User: The target is a bacterial oxidoreductase iron-sulfur subunit.

Target sequence: MGYHRITLTVNGVMELVDVPSNMTLLQMLREKLGLTGTKNGCASGECGACTVMLNGEPVNSCMVLAVECDGADVVTVEGLAKNGQLDPLQEAIIETGGVQCGFCTPGILISSRALLNRNPKPTEFEIREAISGNLCRCTGYNRIVEAVKKVAGTE

Starting minibinder: PSLLDRMRRLLDYLRAGDLRGAFGVIDDTAEVMKREGGRESPLYEEHWEIAVESVKHLNQAYRRGLLSEAQNRKRRRFIRVARDML

In silico complex, binder last:
Amino acid sequence: MGYHRITLTVNGVMELVDVPSNMTLLQMLREKLGLTGTKNGCASGECGACTVMLNGEPVNSCMVLAVECDGADVVTVEGLAKNGQLDPLQEAIIETGGVQCGFCTPGILISSRALLNRNPKPTEFEIREAISGNLCRCTGYNRIVEAVKKVAGTE
Amino acid sequence: PSLLDRMRRLLDYLRAGDLRGAFGVIDDTAEVMKREGGRESPLYEEHWEIAVESVKHLNQAYRRGLLSEAQNRKRRRFIRVARDML
């Protein structure tokens, strides 16, 4: 069989998935699990639109094979909302006007949340560095940086 | 050397943490994978196992900040070739 059975946690839910040998984590999330909040940009690891959290770390899901995620913990943008309430970071990005087309936003949210999880009081340099792998043509990064500072309380 | 031999050599370097050795052979390995690899190879299962583990090591090295910009470009190329081969 050209399929491989893996078990992983996605947004807190245990999933058992049969995936082809060459399926990326991005493809598995979108096509097998219907989690389309993670966007396909360049598929070459350069733009960051596909960023998800893998075992607590932001990764380009288009560069990760699904089979290497057996036993892993994955968080997508859908998993940031709890009980119908947006993650405070998502609310802050909306309030600062950091969202325009929305294509880059899911990846930026994941990268920013991963940063805040490991460093609750980041400097502006640390924020800009954390999102530097997320290309965004629609917004300036200034509003995104402001949103992260607001959530962290470091303005 | 065969494709299998080349892929095993790459993986041996990666397992040893010898990134200079790994990146010294990675482009040639990827090129042979494009020509000779694939689902119709009689050695597909062996190629699959080595490719998946190699991708895992490369992604770990990238996440740990151990790769130069040039090495990261080679990592991305290898992964694209592996996706097409597998």

Model: All structures and effects discussed here are computed, with predicted complexes judged at their binding interface, and none is measured.

User: What does the binder mutation R39F do in the first round?

Model: Predicted affinity is higher, so R39F enters the working design. This loop position only grazes the target, at N22 before and M1 after, so the benefit may be indirect. Binder W48 shifts from target H4 and V67 to M1 and N22, and binder R63 gains a salt bridge to target E68, although binder Y44 loses its hydrogen bond to S21.

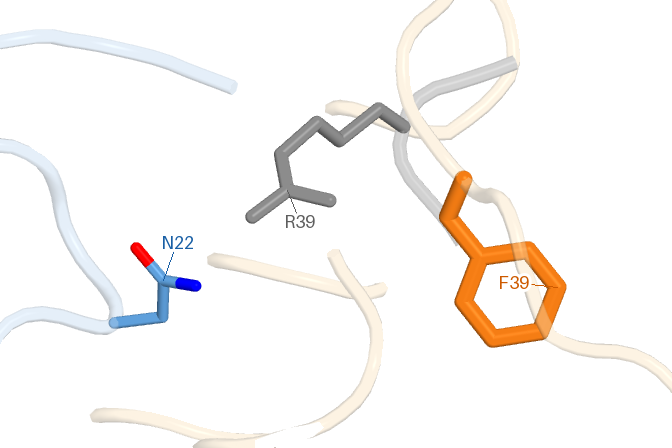
R39F near target N22, with the old side chain gray, the new one orange and target residues blue. Each close-up shows one of several predicted models, with close polar atoms joined by dashes; only those that persist from model to model count as bonds in the text.

User: What about R83Y, in helix 4?

Model: It is computed to be strongly unfavorable. The arginine rests against target T24 and A43 and hydrogen-bonds to the backbone of A43 and C62. With tyrosine, no reliable binding arrangement emerges, perhaps because the rigid ring fits poorly here.

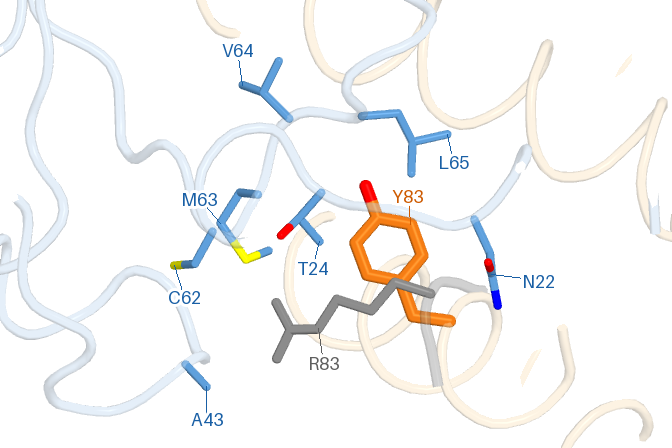
R83Y with target N22, T24, A43 and C62 through L65.

User: And R76V, on the same helix?

Model: Predicted affinity is lower. R76 hydrogen-bonds to the backbone of target S44 and lies against G45 and M63. The valine variant cannot be placed with confidence, but a short, nonpolar side chain presumably cannot make that bond.

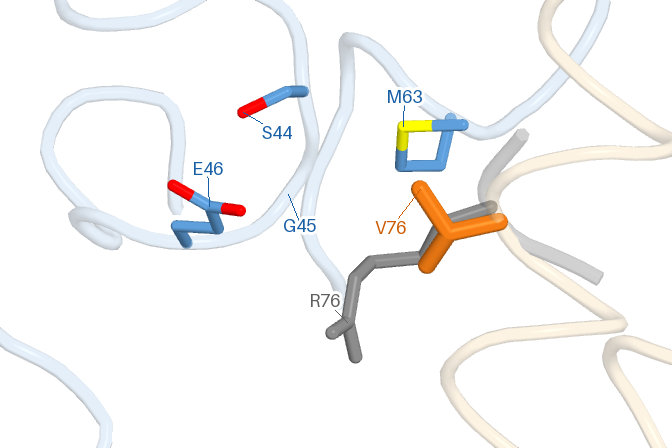
R76V with target S44, G45, E46 and M63.

User: How do A82F and R83I fare together?

Model: Predicted affinity is much higher, and both join the working design. Where alanine only brushes target N22, F82 covers S21, N22 and L65. I83 gives up arginine's bonds to A43 and C62 but keeps the T24 contact and a backbone hydrogen bond to N22. Binder R80 now bonds to the A43 backbone, and binder M85's backbone to N22. The added nonpolar burial plausibly helps, though this round cannot separate the two mutations.

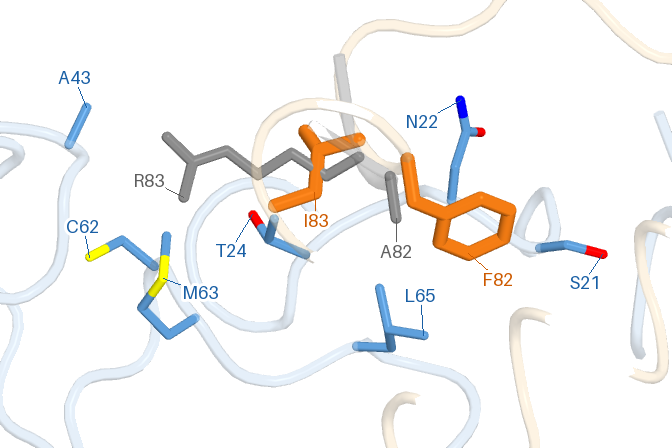
A82F and R83I with target S21, N22, T24, A43, C62, M63 and L65.

User: What happens with R76K?

Model: Predicted affinity is essentially unchanged, and R76 stays. In the working design, the arginine also forms a salt bridge with target E46. Lysine preserves that and the contacts with G45 and M63, while its hydrogen bond moves from the S44 backbone to that of G45. Either long, positive side chain seems to serve.

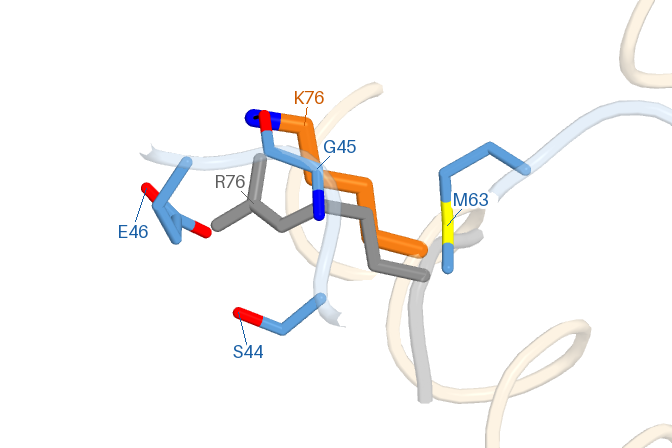
R76K with target S44, G45, E46 and M63.

User: And R80F, a turn further along?

Model: This mutation is computed to be unfavorable. Phenylalanine cannot donate arginine's hydrogen bond to the target A43 backbone and hardly reaches that residue. Binder I83 also loses its backbone bond to N22. A new contact between binder V52 and target L65 apparently does not compensate.

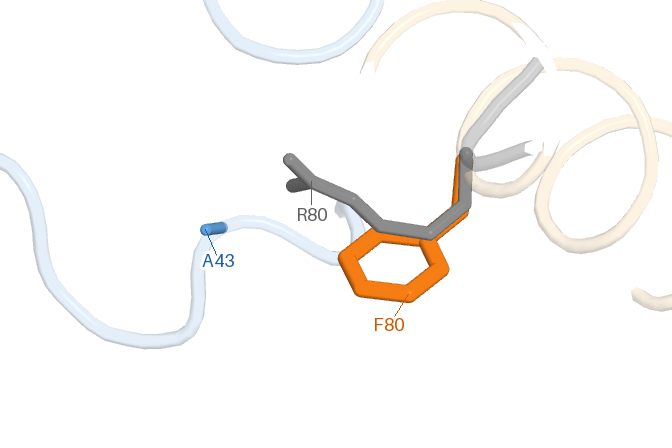
R80F beside target A43.

User: In helix 3, what does K56Y do?

Model: Predicted affinity is far lower. Lysine lies against target E68, whereas tyrosine scarcely meets it. A flexible, positive side chain probably suits this acidic neighbor better, though that one contact does not fully explain so large a drop.

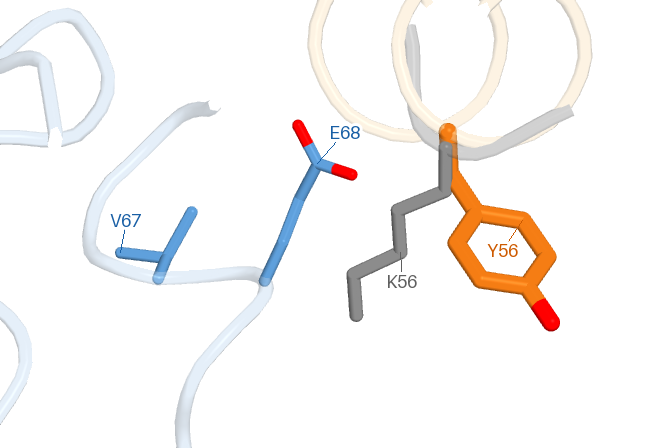
K56Y with target V67 and E68.

User: Suppose E40S and R76Q are combined?

Model: The pair is computed to be roughly neutral and is not kept. Loop position 40 only skims target M1 with either residue. Q76 loses the E46 salt bridge and the G45 contact, yet still bonds to the S44 backbone and touches M63. Reach and hydrogen bonding may therefore matter more than charge, unless E40S masks a loss.

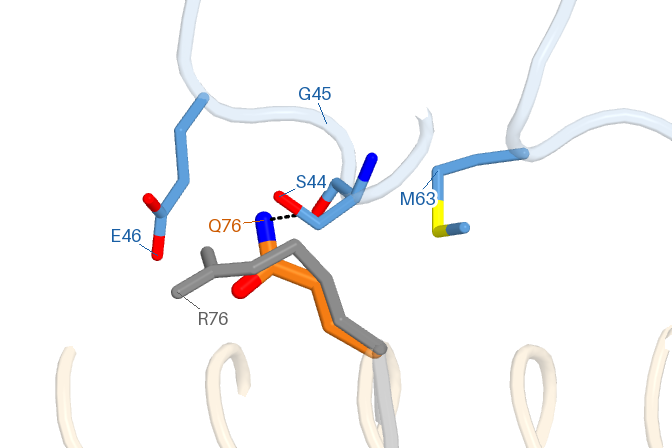
R76Q with target S44, G45, E46 and M63.

User: How does N59E turn out?

Model: It is computed to be highly unfavorable. N59, in helix 3, hydrogen-bonds to both target E68 and the M63 backbone. The variant's placement is uncertain, but glutamate would remove the amide donor and bring a negative charge close to E68, a likely source of repulsion.

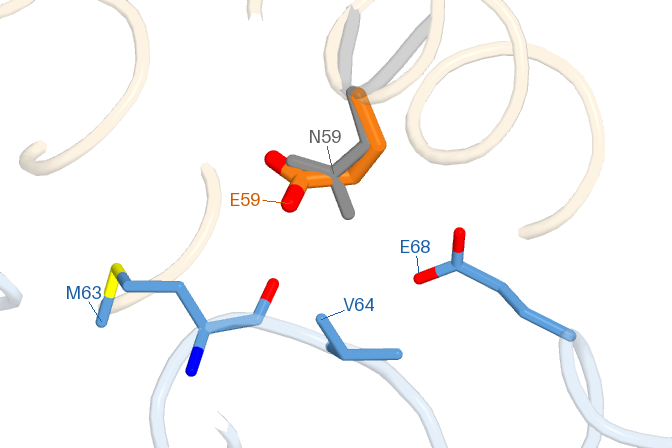
N59E laid onto the earlier design's pose, with target M63, V64 and E68.

User: What about L86E, at the binder's C-terminus?

Model: Predicted affinity is higher, and the working design takes on L86E. Leucine and glutamate both make only glancing contact with target M1, so the contacts do not explain the gain.

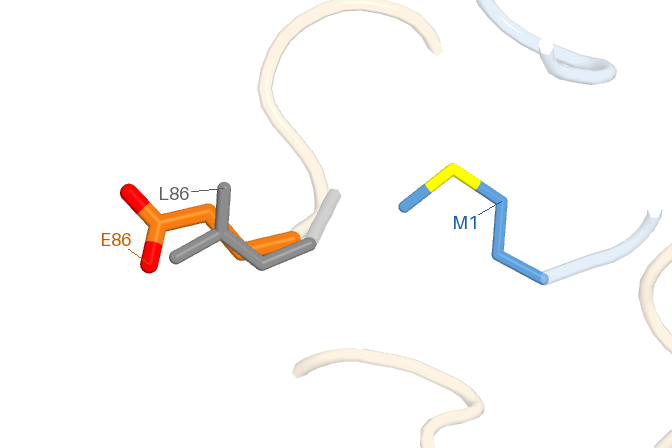
L86E near target M1.

User: And F82E?

Model: With this mutation, predicted affinity is much lower. F82 lies across target S21, N22 and L65, and its backbone bonds to N22. Glutamate leaves the complex without a dependable predicted arrangement, possibly because it replaces a nonpolar surface with a charge that is costly to bury beside L65.

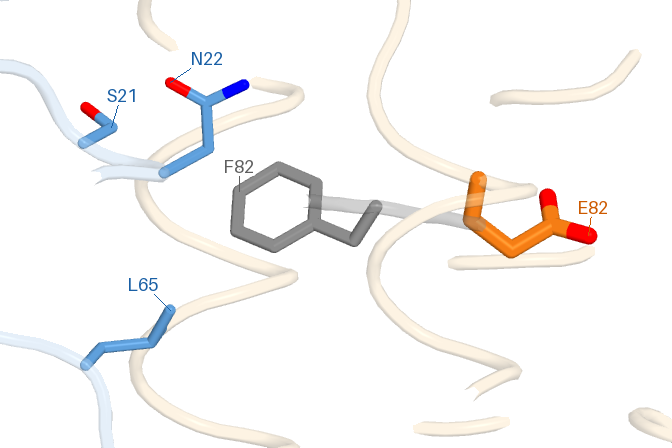
F82E superimposed on the earlier design's pose, with target S21, N22 and L65.

User: What is the effect of R75V, in helix 4?

Model: It is computed to be unfavorable. Arginine only just reaches target M63, and valine makes no consistent target contact. So small a difference explains little, though valine's weaker preference for helices could contribute.

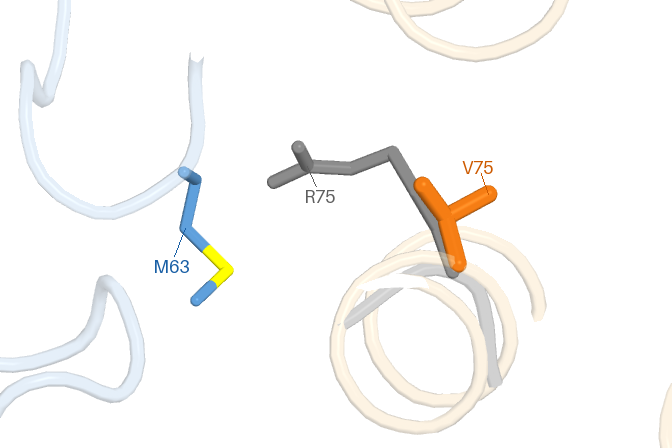
R75V near target M63.

User: What if the mutation is F82A?

Model: Predicted affinity is sharply lower. Alanine loses the ring's contacts with target S21 and L65 and the backbone bond to N22, which it now merely grazes. Binder V52 also loses touch with S21. Because this reverses A82F alone, it supports phenylalanine as a major contributor to the earlier paired gain.

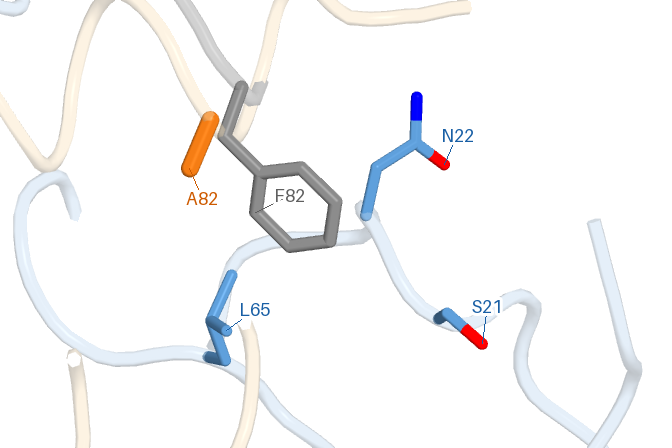
F82A with target S21, N22 and L65.

User: And V52I together with F82L?

Model: Predicted affinity stays about level, so neither is adopted. In helix 3, I52 keeps valine's contact with target V67 but not S21, while L82 has only a faint contact with N22 in place of the ring's broad coverage. Binder Y44 gains contact and a hydrogen bond with target M1, while binder N59 lies less closely against E68 and R63 loses its salt bridge there. These shifts may offset one another, so leucine seems tolerable at 82, at least alongside I52.

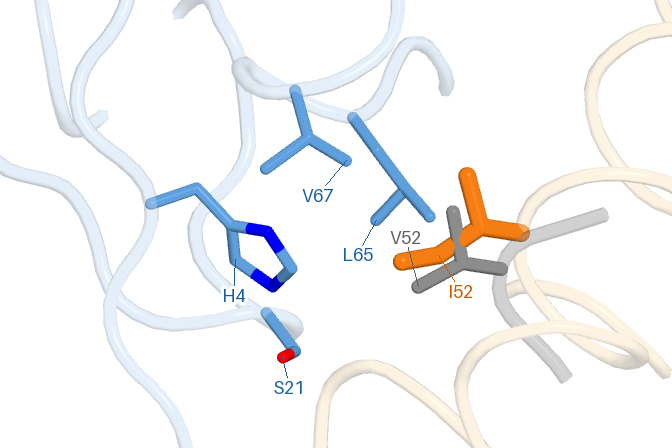
V52I with target H4, S21, L65 and V67.

User: How does I83L compare?

Model: The swap is computed to be unfavorable. Leucine still touches target T24 and rests on N22, but the backbone hydrogen bonds from binder positions 82 and 83 to N22 both disappear. Binder V52 moves from target V67 to L65, and K56 picks up V67. Isoleucine's shape may seat the end of helix 4 better against N22.

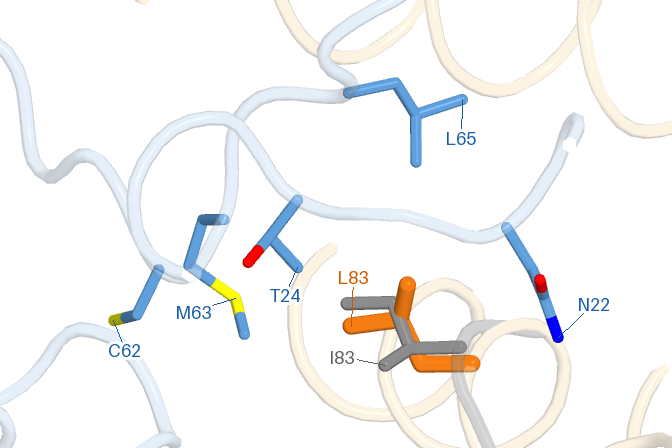
I83L with target N22, T24, C62, M63 and L65.

User: Which design is best overall?

Model: It is the working design carrying R39F, A82F, R83I and L86E. Its predicted affinity is much higher than the starting binder's, and its interface is modelled with confidence.

Final sequence: PSLLDRMRRLLDYLRAGDLRGAFGVIDDTAEVMKREGGFESPLYEEHWEIAVESVKHLNQAYRRGLLSEAQNRKRRRFIRVFIDME

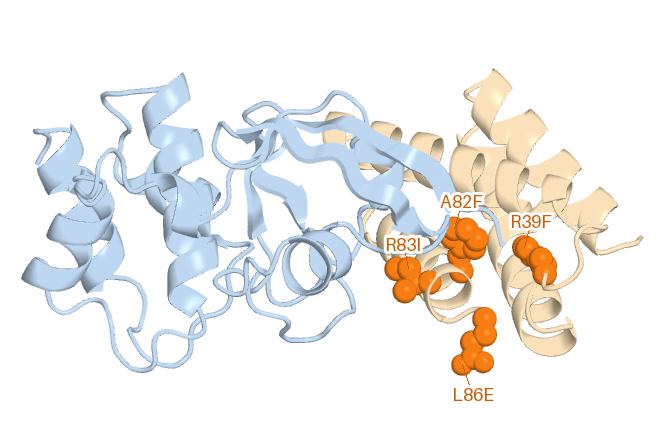
The whole final complex, with the target pale blue, the binder pale orange and side chains that differ from the start as orange spheres.

User: What does this target want from a binder?

Model: The predictions favor nonpolar contacts flanked by hydrogen bonds, supplied mainly by helices 3 and 4. They prefer a large hydrophobic residue at binder position 82, with phenylalanine covering target S21, N22 and L65, and isoleucine at 83 against T24, with both backbones bonding to N22. Binder W48, V52, V55 and I79 add contacts with the target's M1, S21, N22, M63, L65 and V67, though none is tested alone.

Around target E68, they favor binder N59 as a hydrogen-bond donor, with positive K56 and R63 nearby. The target's A43 to E46 loop suits long donors: arginine at 80, and arginine, lysine or possibly glutamine at 76. At the margins, F39, R75 and E86 are preferred for less clear reasons.

The modelled results argue against glutamate at 59 or 82, alanine at 82, tyrosine at 56 or 83, leucine at 83, valine at 75 or 76, and phenylalanine at 80.